# Changing a nanobody against a Bacillales EndoU domain-containing protein

Our target was an EndoU domain-containing protein from Bacillales.

Target sequence: MEQKILGGERIPGKNGLRGGHSSNVVNDANPNYAVEVLRENPVGTKFVQFYHQFPDVTLAKLKKSTVFPDSWSDEKIIGSIKEISDTPAVGSRTSDGVTTTLHSRTVDGVEIDVIKEGNNITAGYPVGGKPTPGFEPIN

Starting nanobody, numbered sequentially rather than by an antibody scheme: DVQLVESGGGLVQPGGSLRLSCAASESISSIDLIAWYRQGPGEQRELVAVIMLLGKTKYADSVKGRFTISRDNAKNMVYLLMSNLRPEDTAVYYCNRGDYDPWGQGTQVTVSS

Folding the sequences together gives this model.
């Protein structure tokens, strides 16, 4: 969970990457990454494109991602996501008997969506005013 | 489909220079990433250099300071300028968009006294 959120995680059996939202990991000083900033947002988040070099020396496909502000430590990123995961869900979806919940809060001006399957956090990332699609609102 | 064709390899003495070319069949101005790889005899293919859409570059440690990747969008070309060549740079060099496309034939670089 933390590796996926911070630096990203290889999709099993593929050359694709999921996650990668920490500018402390996803940056040019890290030899396994190369990053281009496509847009800087007022709250300090950045929309980037990057690659990650896997151990078998194949490149991941280029991934576009929003990263948390440079001032956010990895501990703050993960801590915020865990706190948000404990808040009431604001959306849900069910597929094949598995219920997935959406949790959303703003922390220090950064709007964050957290995704859970049951009690398991599966994703957490900054959003820019467009909530994660595909969830039915919870009334 | 974009085809990428490598050229510019050859025999060179240690300390010499070569410029490899990667010719694209279509415009590269919208291609997010092009990379040079190399494969030496009996070795696995390794990443040498990357150039991204906005011009960001990255190099393997073994070639930093000696190799320069560049792109010319007007000519649909990506170049690898290799300087201060060493025998261990001997390899077939490939350009590719990572794992998107089949590997081409590559271009042989041989560094020998």
């Amino acid at each position: 969970m933390e590796q996926k959120i911070l630096g990203g995680e290889r999709i099993p059996g593929k050359n694709g990457l999921r996650g990668g939202h920490s500018s402390n990991v996803v940056n040019d000083a890290n030899p396994n990454y190369a990053v281009e900033v496509l847009r800087e947002n007022p709250v300090g988040t950045k929309f980037v494109q990057f690659y990650h070099q896997f151990p078998d020396v194949t490149l991941a496909k280029l991934k576009k991602s929003t990263v948390f502000p440079d001032s956010w430590s990895d501990e703050k990123i993960i801590g915020s996501i865990k706190e948000i995961s404990d808040t009431p869900a604001v959306g849900s979806r069910t597929s094949d008997g598995v219920t997935t919940t959406l949790h959303s809060r703003t922390v220090d001006g950064v709007e964050i969506d957290v995704i859970k399957e049951g009690n398991n956090i599966t994703a957490g990332y900054p959003v820019g005013g467009k909530p994660t699609p595909g969830f039915e609102p919870i009334n | 489909d974009v085809q990428l064709v490598e050229s510019g390899g050859g025999l060179v003495q240690p300390g010499g220079s070569l410029r490899l070319s990667c010719a694209a069949s279509e415009s590269i101005s919208s291609i997010d990433l092009i990379a040079w790889y190399r494969q030496g005899p009996g070795e696995q293919r390794e990443l040498v250099a990357v150039i991204m859409l906005l011009g960001k570059t990255k190099y393997a440690d073994s070639v930093k300071g000696r190799f320069t990747i560049s792109r010319d969008n007007a000519k649909n070309m990506v170049y690898l300028l290799m300087s201060n060549l060493r025998p261990e740079d001997t390899a077939v060099y490939y350009c590719n968009r990572g794992d998107y496309d089949p590997w081409g034939q590559g271009t042989q670089v041989t560094v020998s006294s």

Every structure and outcome here was computed, so treat them as plausible predictions that no experiment has checked.

## Leu33→Phe

We begin in the binder's CDR1 loop, where Leu33 rested against the target's Tyr51, Leu59 and Leu62. With Leu33→Phe, binding was predicted to be comparable to that of the parent, meaning the best design so far.

The ring kept target Leu62 but exchanged the other two partners for Ala60 and Lys61. That trade apparently came out even, and leucine stayed.

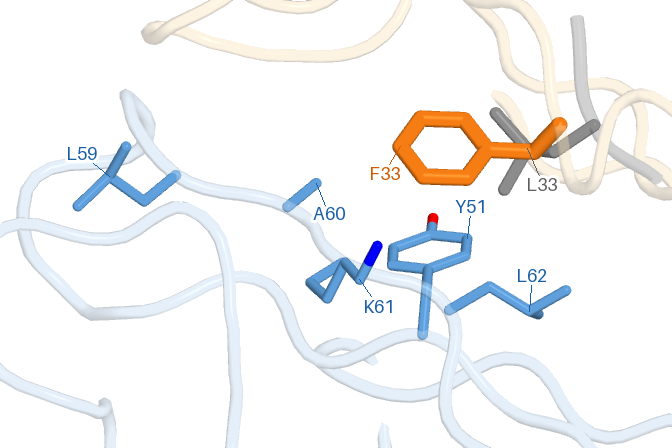
Leu33→Phe beside target Tyr51 and Leu59 through Leu62, with the old side chain gray, the new one orange and target residues blue. In every panel, a dashed line is a polar contact in that particular model; the text goes by what most predictions agree on, which may be fewer bonds.

## Asp32→Arg and Lys58→Thr

Binder Asp32 touched target Leu62, while Lys58, in CDR2, lay against target Ala34 and hydrogen-bonded to the backbone of Asp28 and Tyr33. Introduced into the parent, Asp32→Arg and Lys58→Thr produced a predicted loss in binding.

No reliable pose emerged. Reversing a charge may have hurt, as may losing lysine's reach, but we cannot separate the two. The starting design remained the parent.

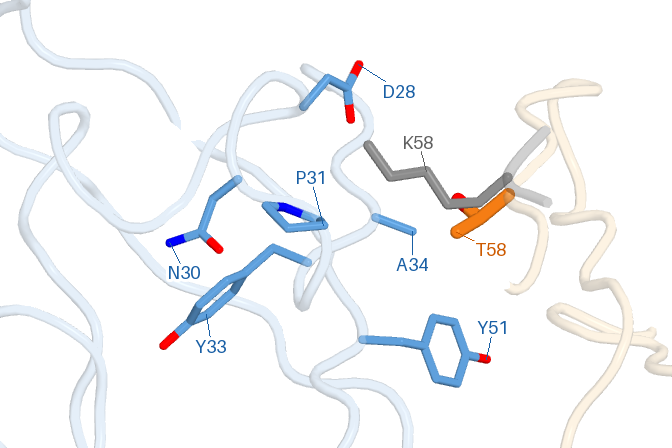
Lys58→Thr, with target residues including Asp28, Tyr33 and Ala34.

## Leu33→Asn and Lys58→Ile

Recall that Leu33 sat on the target's Tyr51, Leu59 and Leu62, and Lys58 bonded to its backbone. With Leu33→Asn and Lys58→Ile built in, the target was expected to find the nanobody a tighter partner.

Asn33 hydrogen-bonded to target Tyr51 and still touched Leu62. Ile58 gave up lysine's bonds to nestle against target Ala34, Tyr51 and Leu59, and binder Asp32 gained a backbone hydrogen bond with target Gln49. Tyrosine offers both a polar hydroxyl and a greasy ring, and the new pair plausibly suited both. This variant became the parent.

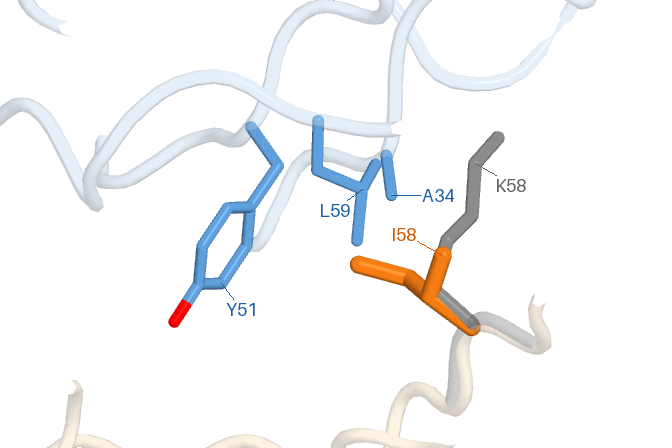
Lys58→Ile near target Ala34, Tyr51 and Leu59, with the old binder laid onto the new pose.

## Ile28→Leu and Asn33→Leu

Ile28→Leu altered a binder residue with no lasting target contact, and Asn33→Leu replaced the one bonded to target Tyr51. This variant was predicted to bind less strongly than the parent, and was dropped.

Leu28 likewise made no steady contact. Leu33 touched target Tyr51 and Leu62 without the hydrogen bond, and binder Asp32 lost its hold on target Gln49. Position 33 was the likelier cause, although the pairing left that open.

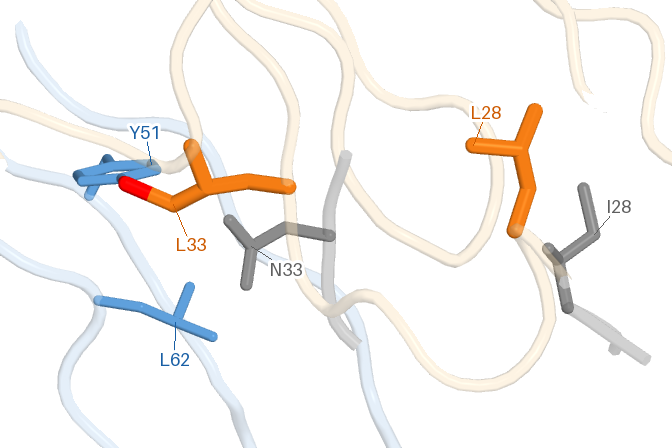
Asn33→Leu and Ile28→Leu, with target Tyr51 and Leu62.

## Met52→Phe and Ile58→Tyr

Binder Met52 lay across the target's Glu36, Gln49 and Tyr51, and Ile58 across its Ala34, Tyr51 and Leu59. Met52→Phe with Ile58→Tyr, set against the parent: weaker predicted binding.

The pose moved. Phe52 added target Ala34, but Tyr58 retained only that same alanine, and binder Leu53 and Gly55 lost their backbone hydrogen bonds to target Glu36. Perhaps the two rings were too bulky for the loop to sit as before. Neither was kept.

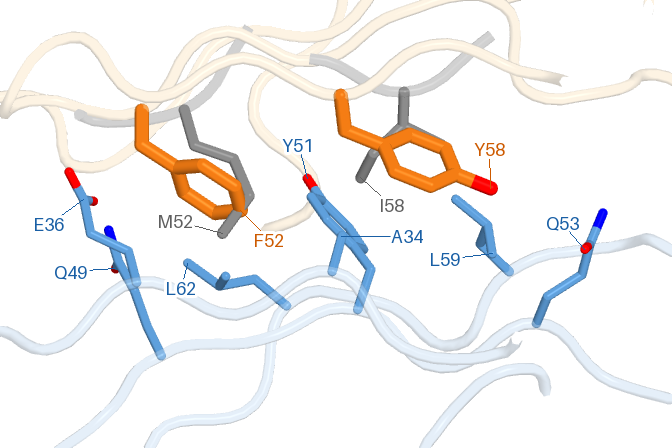
Met52→Phe and Ile58→Tyr, with target residues including Ala34, Glu36, Gln49 and Tyr51.

## Gly55→Tyr and Ile58→Val

Gly55→Tyr added a ring where the binder's backbone bonded to target Glu36, and Ile58→Val trimmed the side chain covering target Ala34, Tyr51 and Leu59. With both made, binding was expected to be far poorer, so the parent stood.

Tyr55 preserved the backbone bond, but Val58 reached only target Tyr51. Lost packing could account for the drop, as could strain from replacing a glycine, which tolerates backbone angles that other residues resist.

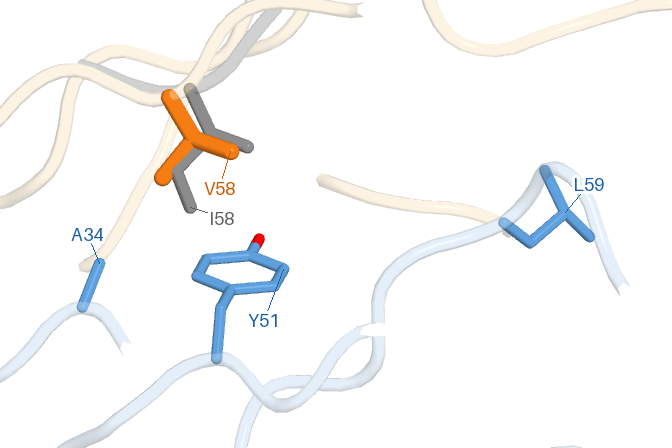
Ile58→Val beside target Ala34, Tyr51 and Leu59.

## Val50→Ile, Leu54→Thr and Ile58→Asn

In the parent, Val50 touched target Tyr51, Leu54 held target Glu36 by packing and a backbone bond, and Ile58 covered the hydrophobic patch around target Ala34. Together, Val50→Ile, Leu54→Thr and Ile58→Asn produced a large loss in predicted binding and were discarded.

The variant could not be placed with confidence. One reasonable guess is that making two hydrophobic residues polar removed too much packing.

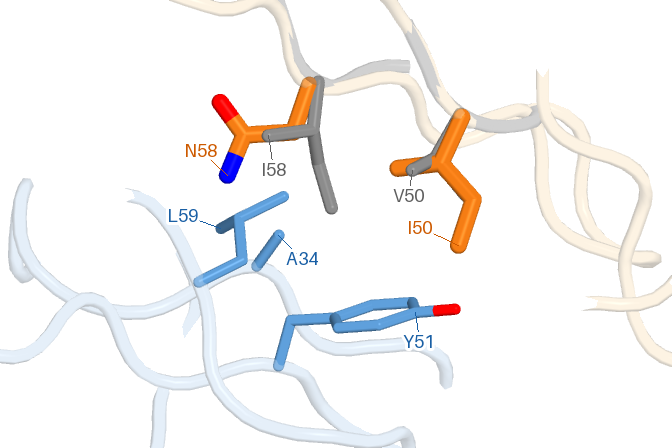
Ile58→Asn and Val50→Ile laid onto the parent's pose, near target Ala34, Tyr51 and Leu59.

## Asp32→Met and Met52→Trp

By now, binder Asp32 formed a salt bridge with target Lys64 and contacted Gln49 and Leu62, while Met52 spanned target Glu36, Gln49 and Tyr51. Given Asp32→Met and Met52→Trp, the target was predicted to find this binder a much looser partner.

There was no trustworthy pose to inspect. Methionine cannot make the salt bridge, and tryptophan may have crowded a space suited to a flexible chain. The parent was retained.

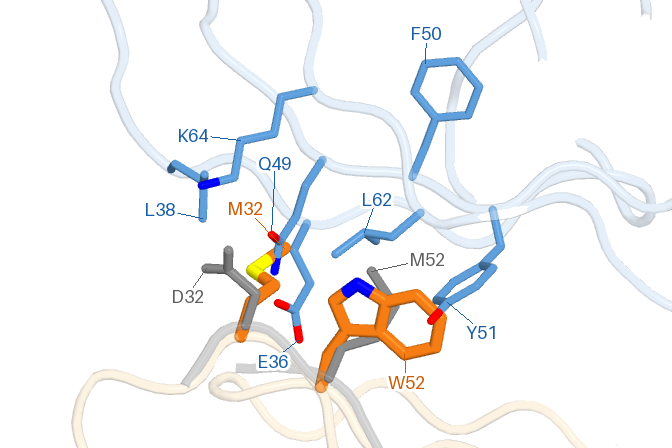
Met52→Trp and Asp32→Met laid onto the parent's pose, with target residues including Glu36, Gln49, Tyr51 and Lys64.

## Asp32→Ser, Asn33→Gln and Leu53→Phe

Next came Asp32→Ser, Asn33→Gln and Leu53→Phe, at residues that engaged target Lys64, Tyr51 and Glu36 respectively. The variant was computed to bind far less strongly than the parent, and went no further.

Its placement was uncertain, so contacts offered no explanation. Serine lacks the negative charge, and glutamine's extra carbon might have misplaced its amide, but the new ring could also have contributed.

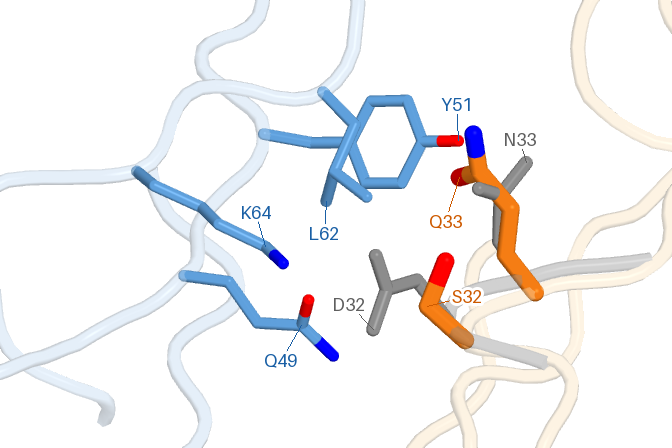
Asp32→Ser and Asn33→Gln laid onto the parent's pose, beside target Gln49, Tyr51, Leu62 and Lys64.

## Val50→Trp

Here a single change enlarged binder Val50, which leaned on target Tyr51. Val50→Trp versus the parent: far weaker modelled binding.

Tryptophan touched both Tyr51 and Leu62 on the target, but notice the cost. Binder Asn33 lost its hydrogen bond to that tyrosine, Met52 lost its packing there, and Asp32 lost its backbone bond with target Gln49. The big ring seemingly displaced its neighbours. Valine stayed.

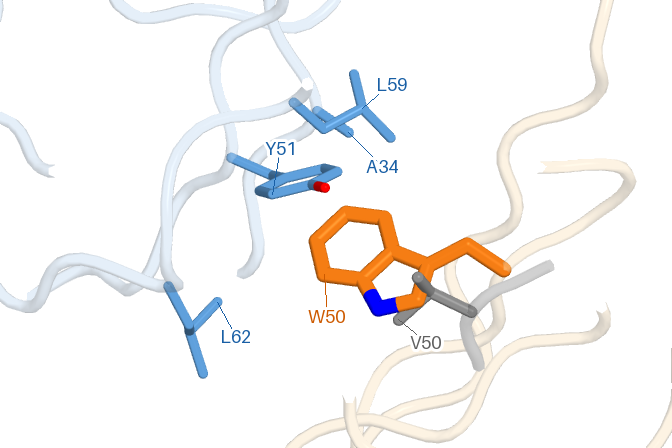
Val50→Trp among target Ala34, Tyr51, Leu59 and Leu62.

## Ile58→Thr

Ile58→Thr put a smaller, polar side chain where the binder met target Ala34, Tyr51 and Leu59. With this change alone, binding was predicted to be much poorer.

Thr58 hydrogen-bonded to target Tyr51 but let go of Ala34 and Leu59, and binder Asp32 lost target Gln49 and Lys64. A new hydrogen bond was apparently no substitute for hydrophobic coverage, so isoleucine remained.

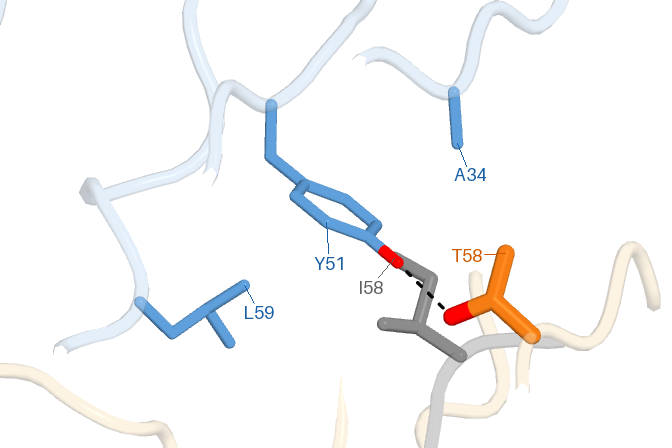
Ile58→Thr beside target Ala34, Tyr51 and Leu59.

## Met52→Arg, Lys56→Met and Ile58→Trp

Binder Lys56 made a salt bridge with target Asp28, while Met52 and Ile58 both touched target Tyr51. Placed in the parent, Met52→Arg, Lys56→Met and Ile58→Trp brought a steep loss in computed binding.

No dependable pose was found. Removing a salt bridge while adding charge and bulk near the tyrosine could have hurt in several ways, and none of these changes was carried forward.

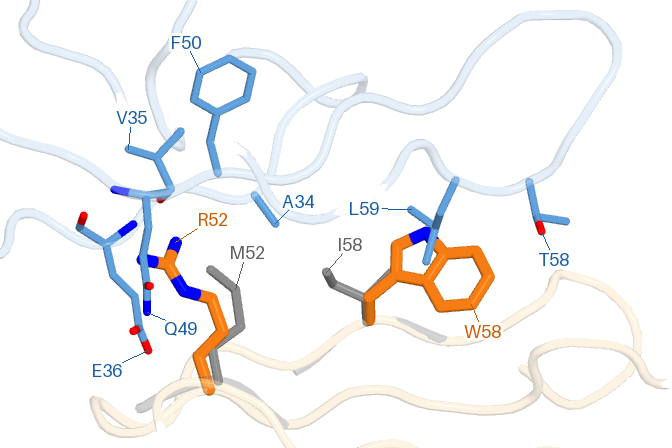
Ile58→Trp and Met52→Arg laid onto the parent's pose, with target residues including Ala34, Glu36, Gln49 and Leu59.

## Lys56→Arg

Besides pairing with target Asp28, binder Lys56 lay along target Ala34 and Glu36, with a backbone bond to the latter. With Lys56→Arg, the target was expected to find the nanobody a tighter partner.

Arginine made the same contacts, so these did not explain the gain. Its broader charged group may have met the aspartate with better geometry. This variant became the parent.

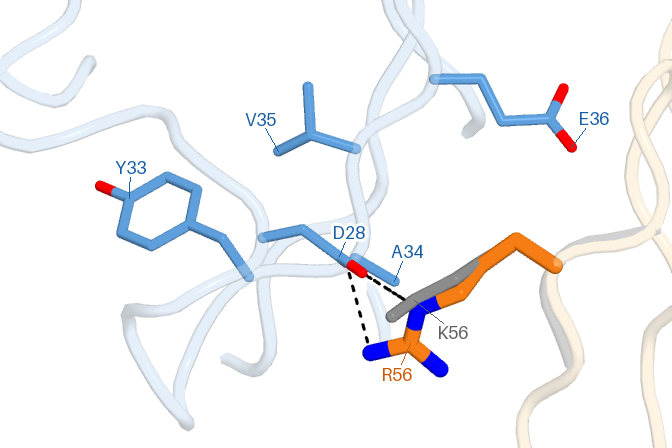
Lys56→Arg beside target Asp28 and Tyr33 through Glu36.

## Ile28→Leu, Val50→Ile and Tyr100→Gly

Of the residues altered by Ile28→Leu, Val50→Ile and the CDR3 change Tyr100→Gly, only Val50 consistently touched the target, at Tyr51. The variant was predicted to bind more strongly than the parent.

Ile50 still met that tyrosine, and the other two made no steady contact. Some packing even disappeared, between binder Asp32 and target Gln49 and Leu62, and between binder Leu47 and target Leu59. Isoleucine may have fitted more snugly, but the contacts did not settle which change helped. All three passed into the new parent.

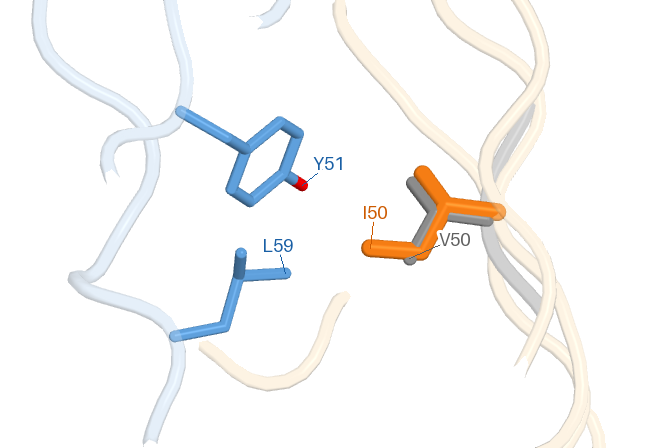
Val50→Ile beside target Tyr51 and Leu59.

## Ile50→Pro, Leu54→Phe and Ile58→Tyr

Binder Ile50 now touched target Tyr51, Leu54 touched target Glu36 and Leu38, and Ile58 touched target Ala34 and Tyr51. Ile50→Pro, Leu54→Phe and Ile58→Tyr against the parent: much weaker predicted binding.

Pro50 kept its contact, but Phe54 lost target Leu38. Tyr58 left target Tyr51 and formed hydrogen bonds with Gln53 and the backbone of Pro31. Those bonds presumably failed to offset the lost packing, or proline distorted its strand. The parent stood.

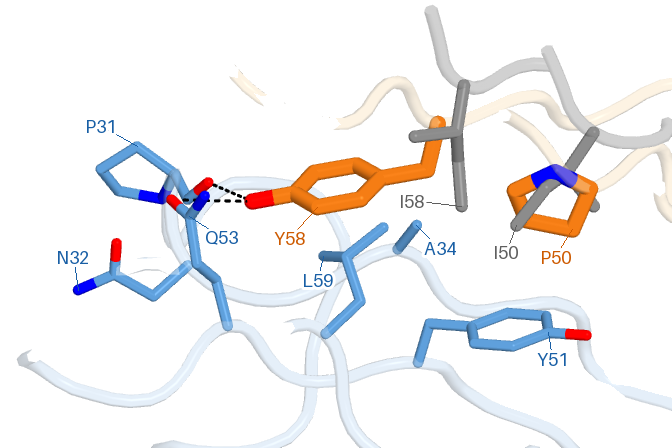
Ile58→Tyr and Ile50→Pro, with target residues including Pro31, Ala34, Tyr51 and Gln53.

## Asp32→Tyr, Ile50→Leu and Asp99→Met

Binder Asp32 held target Gln49 and Lys64, Ile50 rested on target Tyr51, and Asp99 had no regular partner on the target. With Asp32→Tyr, Ile50→Leu and Asp99→Met, binding was expected to be far poorer, and the variant was set aside.

Like every variant that replaced Asp32, it lacked a convincing pose. That suggests the aspartate mattered, although it was never changed alone.

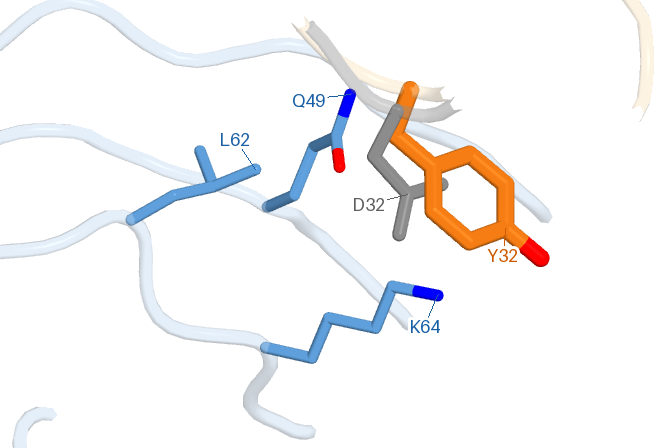
Asp32→Tyr laid onto the parent's pose, near target Gln49, Leu62 and Lys64.

## Asn33→Leu

Binder Asn33 hydrogen-bonded to target Tyr51 and touched Leu62. Introduced into the parent by itself, Asn33→Leu produced a large loss in predicted binding.

The pose shifted, leaving leucine on target Ala60 and Leu62 and out of contact with Tyr51. The asparagine's hydrogen bond probably helped hold the binder in register, and Asn33 was kept.

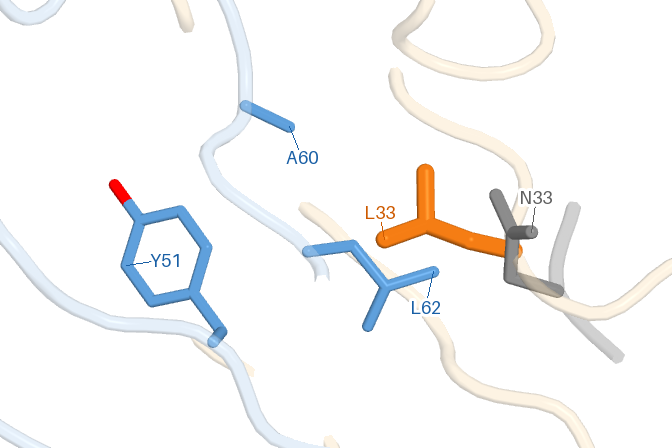
Asn33→Leu beside target Tyr51, Ala60 and Leu62.

## Ile28→Leu, Leu33→Asn, Val50→Ile, Lys56→Arg, Lys58→Ile and Tyr100→Gly together

The best design carried these six changes. It was predicted to bind far better than the starting nanobody, with a confidently modelled interface.

Final sequence: DVQLVESGGGLVQPGGSLRLSCAASESLSSIDNIAWYRQGPGEQRELVAIIMLLGRTIYADSVKGRFTISRDNAKNMVYLLMSNLRPEDTAVYYCNRGDGDPWGQGTQVTVSS

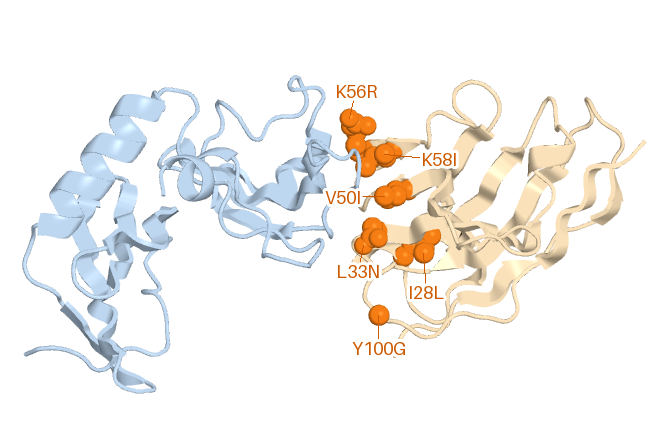
The whole final complex, with the target pale blue, the binder pale orange and side chains that differ from the start as orange spheres.

So what did this target want? The predictions favored a binder that used CDR1 and CDR2 to surround target Tyr51, with Asn33 supplying a hydrogen bond and the medium-sized hydrophobic Ile50, Met52 and Ile58 supplying the packing. They also favored complementary charges, with binder Arg56 facing target Asp28 and binder Asp32 facing target Lys64, while binder residues 53 to 56 held target Glu36 through backbone hydrogen bonds. Single changes supported Asn33, Arg56 and Ile58 most directly, and the other preferences rested largely on combinations.

The predictions argued against leucine at 33, tryptophan at 50 and threonine at 58. Less conclusively, they disfavored removing the charge at 32 or 56, and placing aromatic rings at 52 through 55 or at 58. Above all, they favored side chains sized to leave the surrounding hydrogen bonds intact.